User: Which surface of the target, a GreA/GreB family elongation factor from Bacteroidota, does this nanobody cover?

Target: MNNLKNQVVLSQEDYNLLTKHVKPTENNDNTMSLAYELGRAKILPQAEIPKDRVKINSVVEIKDLDTNIKTVLTIVPPEQADIKQQKISVLTPIGSALIGFKENDQVEWKMPAGLKKYKIIKVN

Starting nanobody: QVQLVESGGGLVQPGGSLRLSCAASGFDIDDHYMTWVRQAPGKGPEWIAVILLNLPNVRTDSTKGRFTISRDNAKNTLYLQMTSLKPEDTALYYCAKIEETETEYEIDYRGPGTQVTVSS

Co-folded model of the target and the binder:
Amino acid sequence: MNNLKNQVVLSQEDYNLLTKHVKPTENNDNTMSLAYELGRAKILPQAEIPKDRVKINSVVEIKDLDTNIKTVLTIVPPEQADIKQQKISVLTPIGSALIGFKENDQVEWKMPAGLKKYKIIKVN
Amino acid sequence: QVQLVESGGGLVQPGGSLRLSCAASGFDIDDHYMTWVRQAPGKGPEWIAVILLNLPNVRTDSTKGRFTISRDNAKNTLYLQMTSLKPEDTALYYCAKIEETETEYEIDYRGPGTQVTVSS
């Protein structure tokens, strides 16, 4: 299962912030990249973004589908990252895997120990 | 100065258990991705487990739920709990501090490792 079956939806504000750091691409050499996800994203005004979509500053509960362990993290801009407070930069692999997806989406991301599968349980 | 020192290895019979420890100094392990890597004789390194935000990622194809990664932030120590050990788990096990790039993870610093030998 891959992320391509899930639609990525971002606000213009989040898209603008992300593209300062990562250039969007339609090149499918690495479909598990933030660049690729930005290239395929649907951009909506902030007011039209469904509440269950992961945005910058969202508090997100995810479930590790291999271990069933749940954790809560806050997706933040890179300069606000603080791993001790569970604030994860949107530019990290797990932050990039979540941004723009919604509750109940299953996402995959390549991690050093192998592909990792998560389910987005709740977005606040 | 960054330092990682592993311990807890040794000779164990098949089916046995070991807990490896990785004591860190010079940085806080709760600020970084921390990993366990093993290198068996004649093979390349195998990334066994990573931990971030109490979210473990343990390689499933080779370990099949037998290994658990954890950490104790107050002791600045990373652990690998290994159970149901098999001869193919024989390897040098080392912990590492990982630096992330936008696309990949790279080892920034590793310890010297602790030998695990599973044999009758």

Expert: It covers a largely hydrophobic patch including the target's Ile69, Ile83, Ile88, Pro93, Met111 and Pro112, along with the charged Lys84. All structures and binding effects here come from computation, not experiment. Numbering runs sequentially along each chain, without an antibody scheme. Each variant is compared with the template, the best nanobody so far.

User: What happens with asparagine in place of Asp31 and aspartate in place of Leu53?

Expert: The pair is predicted to diminish binding sharply. In the template, Asp31 forms a salt bridge with the target's Lys84, while Leu53 in CDR2 rests against target Ile83, Gln86 and Ile88. The variant has no reliable pose, but removing a charge pair and putting a carboxylate beside isoleucines could both hurt.

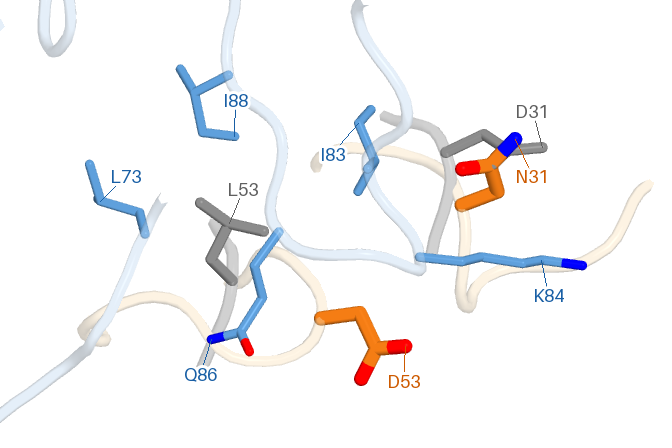
Aspartate in place of Leu53 and asparagine in place of Asp31, old side chains gray and new orange, with target Ile83, Lys84 and Ile88 in blue. These views use one predicted model apiece and draw its polar contacts as dashes; some don't hold up in repeat predictions, and the text doesn't count them.

User: And histidine in place of Tyr33, with tryptophan in place of Val50?

Expert: This is expected to reduce affinity. His33 reaches target Ile83, where tyrosine had no steady partner, and Trp50 trades target Pro112 for Met111 and Ala113. The nanobody shifts, and its Leu52, Leu53 and Asn57 lose contacts, perhaps because the indole needs too much room.

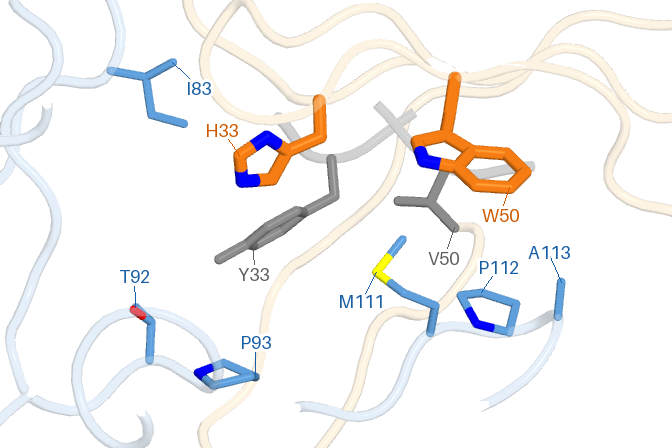
Tryptophan in place of Val50 and histidine in place of Tyr33, with target Ile83, Met111, Pro112 and Ala113.

User: What about valine in place of Leu55 and leucine in place of Tyr105?

Expert: A large predicted loss. Leu55 normally meets target Thr71, and Tyr105 in CDR3 covers target Pro93, Met111 and Pro112. Smaller side chains may leave gaps, but the variant cannot be placed confidently, and neither mutation can be singled out.

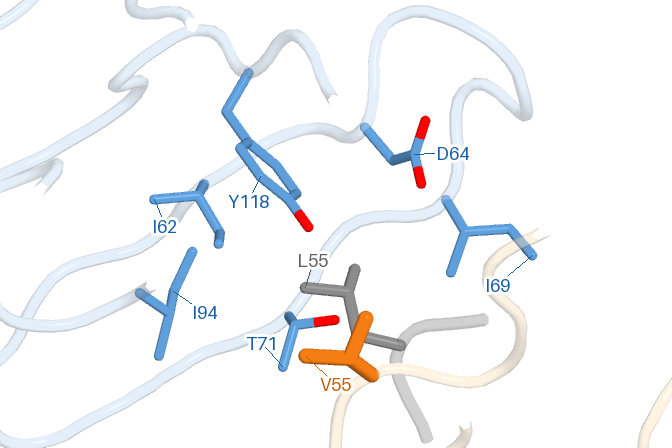
Valine in place of Leu55, with target Ile62, Ile69 and Thr71.

User: Arginine in place of Leu52, with aspartate in place of Glu100?

Expert: That variant is far less likely to bind, by the model, and finds no dependable pose. The template's Leu52 touches target Ile83, and its Glu100 touches target Thr92. Arginine brings charge to a nonpolar contact, while aspartate may be too short to reach.

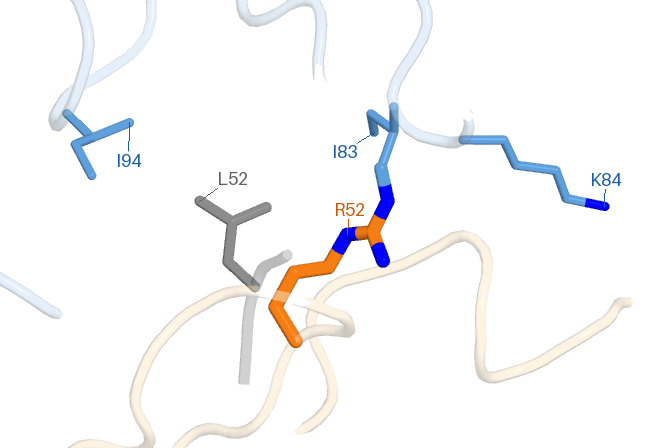
Arginine in place of Leu52, with target Ile83, Lys84 and Ile94.

User: How about phenylalanine in place of Tyr33 and glutamate in place of Thr103?

Expert: These are expected to enhance affinity, and both enter the template. Position 33 has no steady target contact before or after, and Glu103 only grazes target Pro93, so the contacts do not explain the gain.

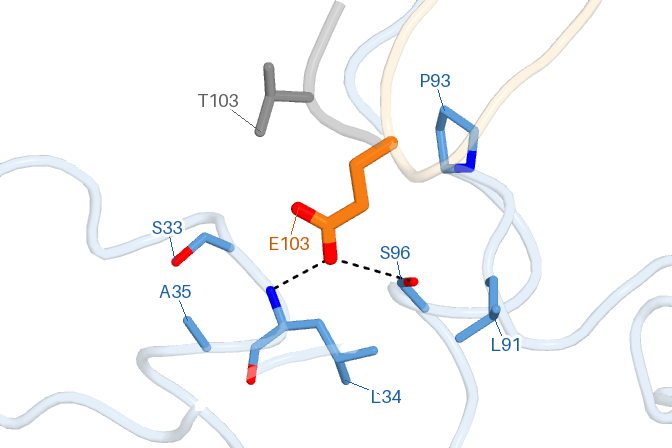
Glutamate in place of Thr103, with target Ser33, Leu91 and Pro93.

User: Then leucine in place of Phe33, with tyrosine in place of Leu55?

Expert: Together they are predicted to diminish binding greatly. Position 33 still lacks a steady partner. Tyr55 gives up target Thr71 for Asp64, Ile69 and Tyr118, hydrogen-bonding to the aspartate. These plausible contacts leave the loss unexplained, a reminder that new interactions need not improve a design.

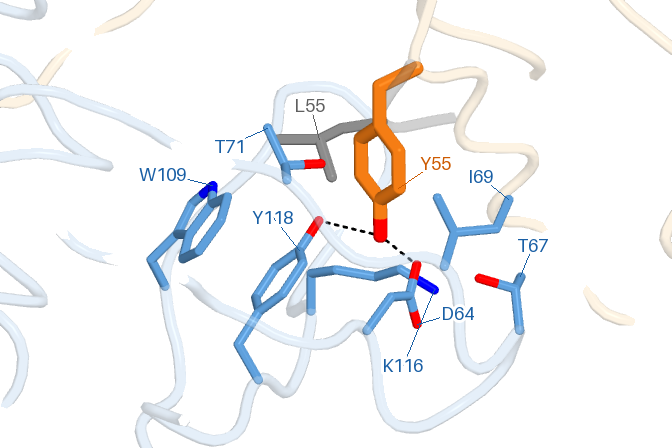
Tyrosine in place of Leu55, with target Asp64, Ile69, Thr71 and Tyr118.

User: What do lysine in place of Leu53 and asparagine in place of Tyr105 do?

Expert: They bring a large predicted loss, with no trustworthy pose. The template's Leu53 lies against target Leu73, Ile83 and Gln86, and its Tyr105 against target Pro93, Met111 and Pro112. A charged side chain and a small polar one probably suit these mostly greasy surfaces poorly.

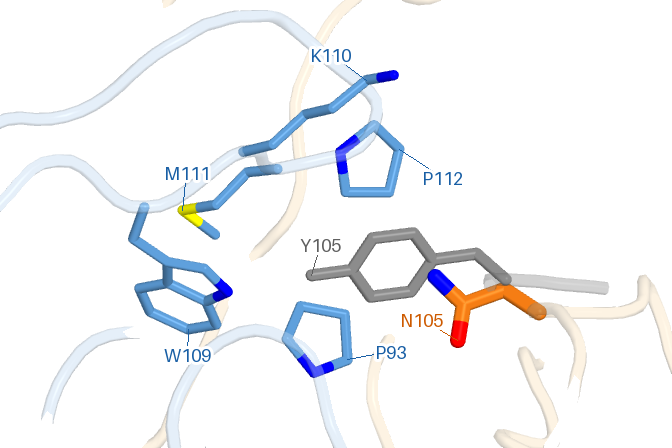
Asparagine in place of Tyr105, laid onto the template's pose, with target Pro93, Met111 and Pro112.

User: And phenylalanine in place of Glu102, with leucine in place of Tyr105?

Expert: Predicted affinity is about unchanged, so the template stays. Glu102 only brushes target His21 and Leu91, whereas phenylalanine settles against both and Val22. Leu105 keeps target Pro93 and Pro112 but loses Met111. Either leucine is adequate there, or gains elsewhere offset its cost.

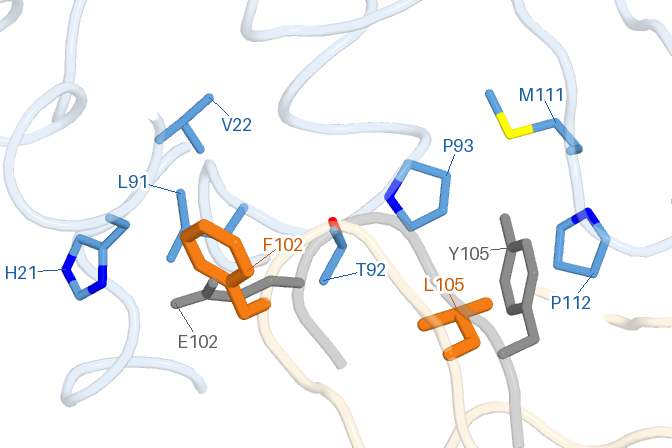
Leucine in place of Tyr105 and phenylalanine in place of Glu102, with target His21, Leu91, Pro93 and Pro112.

User: Alanine in place of Val50 and threonine in place of Val58?

Expert: This variant is more likely to bind, by the model, and becomes the template. Ala50 still meets target Pro112, and position 58 still just skims target Ala113. Elsewhere, Phe33 now reaches target Ile94, and Leu52 reaches target Met111 and Pro112. A smaller residue at 50 may let its neighbours settle closer, though Thr58 could contribute.

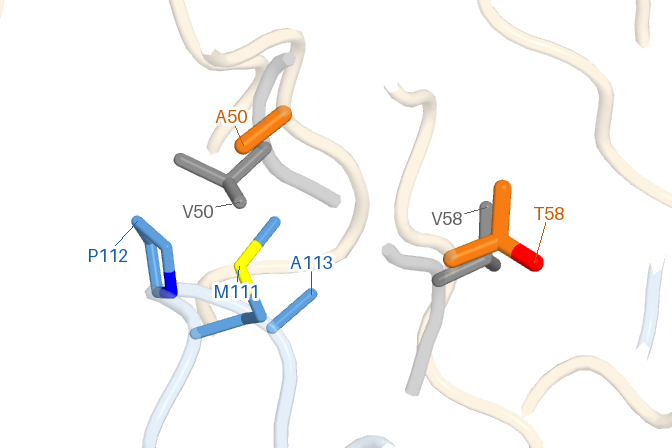
Alanine in place of Val50 and threonine in place of Val58, with target Met111, Pro112 and Ala113.

User: What about valine in place of Arg59 and arginine in place of Thr101?

Expert: A predicted loss. Both positions touch the target only lightly, before and after. However, Leu53 loses its backbone hydrogen bond to target Thr71 and swaps target Leu73 for Ile83, while Leu55 leaves target Ile69. The cost may come indirectly, through how CDR2 sits.

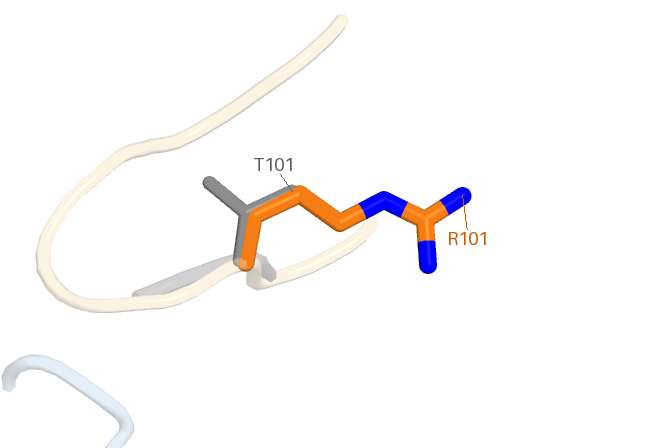
Arginine in place of Thr101, with no target residue near enough to draw.

User: Glutamate in place of Asp30, with glutamine in place of Glu100?

Expert: Expected affinity holds level, and neither mutation is kept. Position 30 loses its faint contact with target Ile83 and Lys84. Gln100 retains the hydrogen bond to target Thr92 and adds one to the backbone of target Ile94. Reach and hydrogen bonding may matter more here than charge.

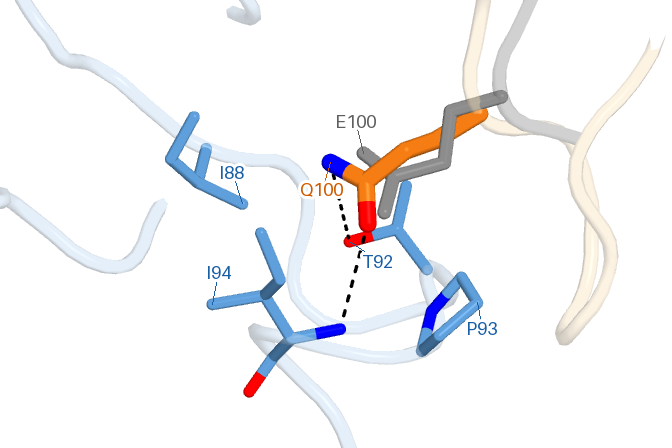
Glutamine in place of Glu100, with target Thr92, Pro93 and Ile94.

User: What if tyrosine returns in place of Phe33, and valine in place of Ala50?

Expert: The double reversal is expected to reduce affinity. Tyr33 keeps target Ile83 but loses Ile94. Val50 still touches target Pro112, yet Leu52 no longer does, and Asn57 loses its hold on target Ala113. Since Thr58 and Glu103 remain, this supports Phe33, Ala50 or both as useful in themselves.

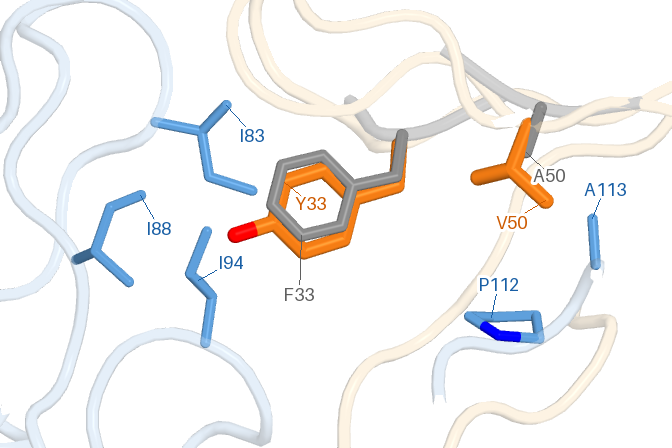
Tyrosine in place of Phe33 and valine in place of Ala50, with target Ile83, Ile94 and Pro112.

User: How about tyrosine in place of Asp30 and tryptophan in place of Leu52?

Expert: They are predicted to diminish binding. Position 30 stays peripheral. Leu52 spans target Ile94, Met111 and Pro112, whereas tryptophan lies against target Ile83, Ile88, Ile94 and Trp109. Phe33 loses its isoleucine partners and Leu53 its backbone hydrogen bond, suggesting that the large ring displaces its neighbours.

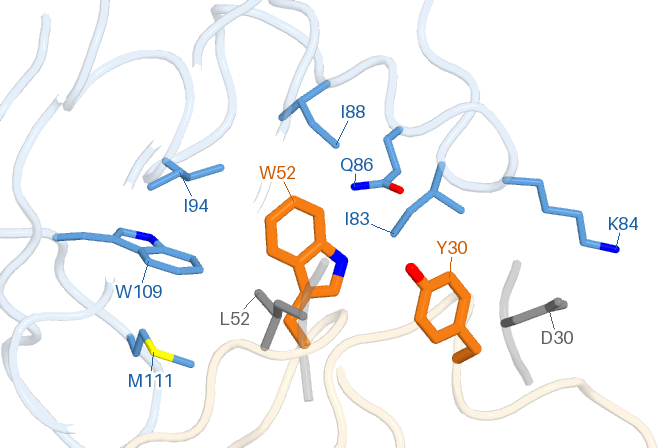
Tryptophan in place of Leu52 and tyrosine in place of Asp30, with target Ile83, Ile88, Ile94 and Trp109.

User: Tryptophan in place of Asp31, with valine in place of Leu53?

Expert: A steep predicted loss, and the pose becomes uncertain. In the template, Asp31 sits against target Lys84, and Leu53 nestles among target Leu73, Gln86, Ile88 and Ile94. Valine may be too short to fill that site, while tryptophan removes a charge complementary to the lysine.

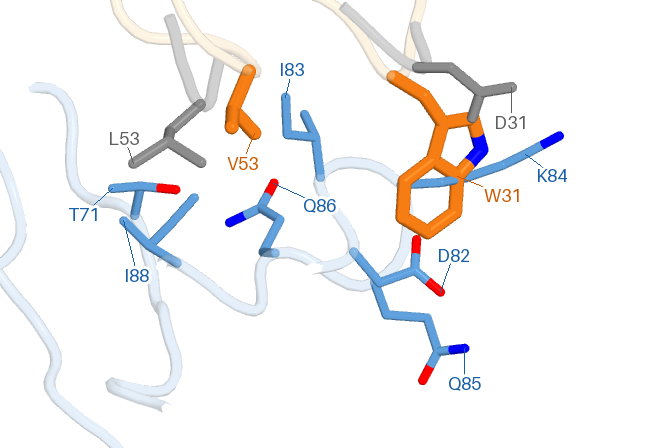
Valine in place of Leu53 and tryptophan in place of Asp31, laid onto the template's pose, with target Lys84, Gln86 and Ile88.

User: And phenylalanine in place of Leu52, with methionine in place of Arg59?

Expert: By the model, this variant is less likely to bind. Position 59 remains marginal. Phe52 leaves target Met111 and Pro112 for Ile83 and Ile88, much as tryptophan does. Phe33 again loses target Ile83, and Leu53 its bond to target Thr71, which points to aromatic bulk at 52 rearranging the interface.

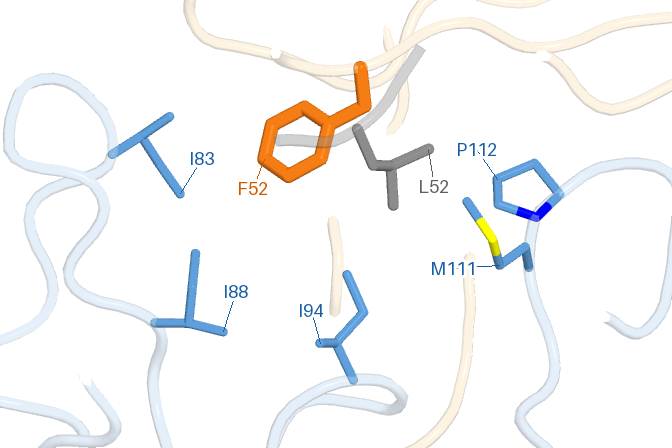
Phenylalanine in place of Leu52, with target Ile83, Ile88, Met111 and Pro112.

User: What about histidine in place of Leu53 and phenylalanine in place of Glu100?

Expert: The pair is expected to reduce affinity. His53 touches target Ile83 and Ile88, giving up Leu73, Gln86, Ile94 and the hydrogen bond to Thr71. Phe100 stays against target Thr92 and Pro93, but its ring cannot replace glutamate's hydrogen bond. Either change could account for the result.

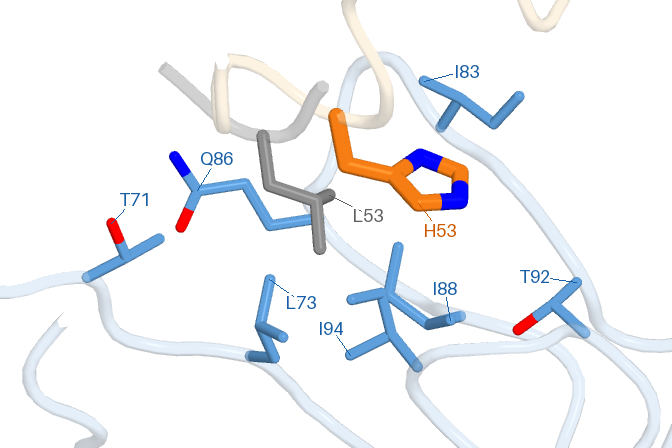
Histidine in place of Leu53, with target Thr71, Leu73, Ile83 and Ile88.

User: Alanine in place of His32, with aspartate in place of Glu104?

Expert: These are predicted to boost binding, and both are kept. Position 32 only grazes target Ile83 either way. Glu104 merely brushes target Pro93, but Asp104 forms a salt bridge with target Lys110. The shorter acid may position its charge better, although its effect is not separated from that of Ala32.

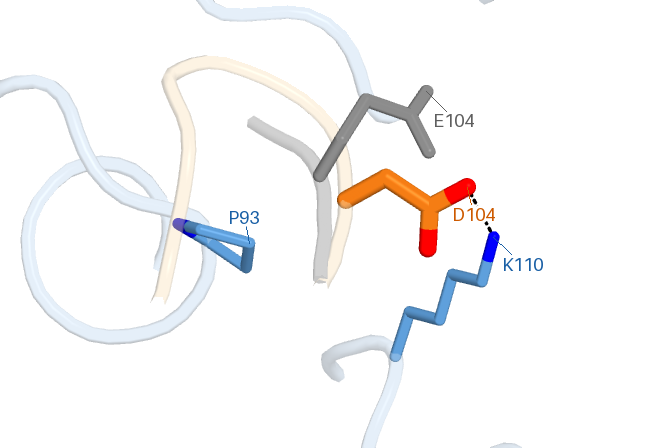
Aspartate in place of Glu104, with target Pro93 and Lys110.

User: Which design is best overall?

Expert: That latest template, carrying Ala32, Phe33, Ala50, Thr58, Glu103 and Asp104. It is a large predicted gain over the start, with moderate confidence in the modelled interface.

Final nanobody: QVQLVESGGGLVQPGGSLRLSCAASGFDIDDAFMTWVRQAPGKGPEWIAAILLNLPNTRTDSTKGRFTISRDNAKNTLYLQMTSLKPEDTALYYCAKIEETEEDYEIDYRGPGTQVTVSS

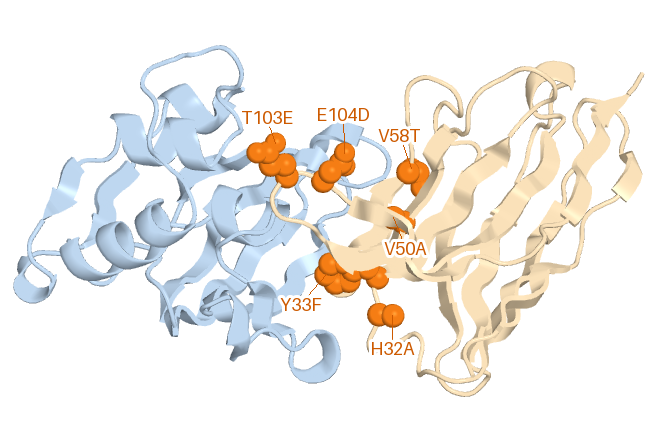
The whole final complex, target pale blue and nanobody pale orange, with side chains that differ from the start as orange spheres.

User: So what does this target want from a binder?

Expert: The predictions favor a closely fitted hydrophobic centre built on CDR2 leucines. Leu52 covers target Met111 and Pro112. Leu53 sits among target Leu73, Ile88 and Ile94, its backbone bonded to target Thr71, and Leu55 lies against target Ile62, Ile69 and Tyr118. They also favor pairing Phe33, against target Ile83 and Ile94, with a small Ala50 beside target Pro112.

Around that centre, they favor a hydrophobic face at 105 over the target's prolines, glutamate or glutamine at 100 to hydrogen-bond with target Thr92, and Asn57 bonded to the backbone of target Ala113. The best design also sets Asp31 by target Lys84 and Asp104 by target Lys110.

The predictions argue against charged or aromatic residues at 52 and 53, shortening the leucines at 53 or 55, tyrosine at 55, and bulk at 50. Because the mutations come in pairs, each single-position preference remains an inference.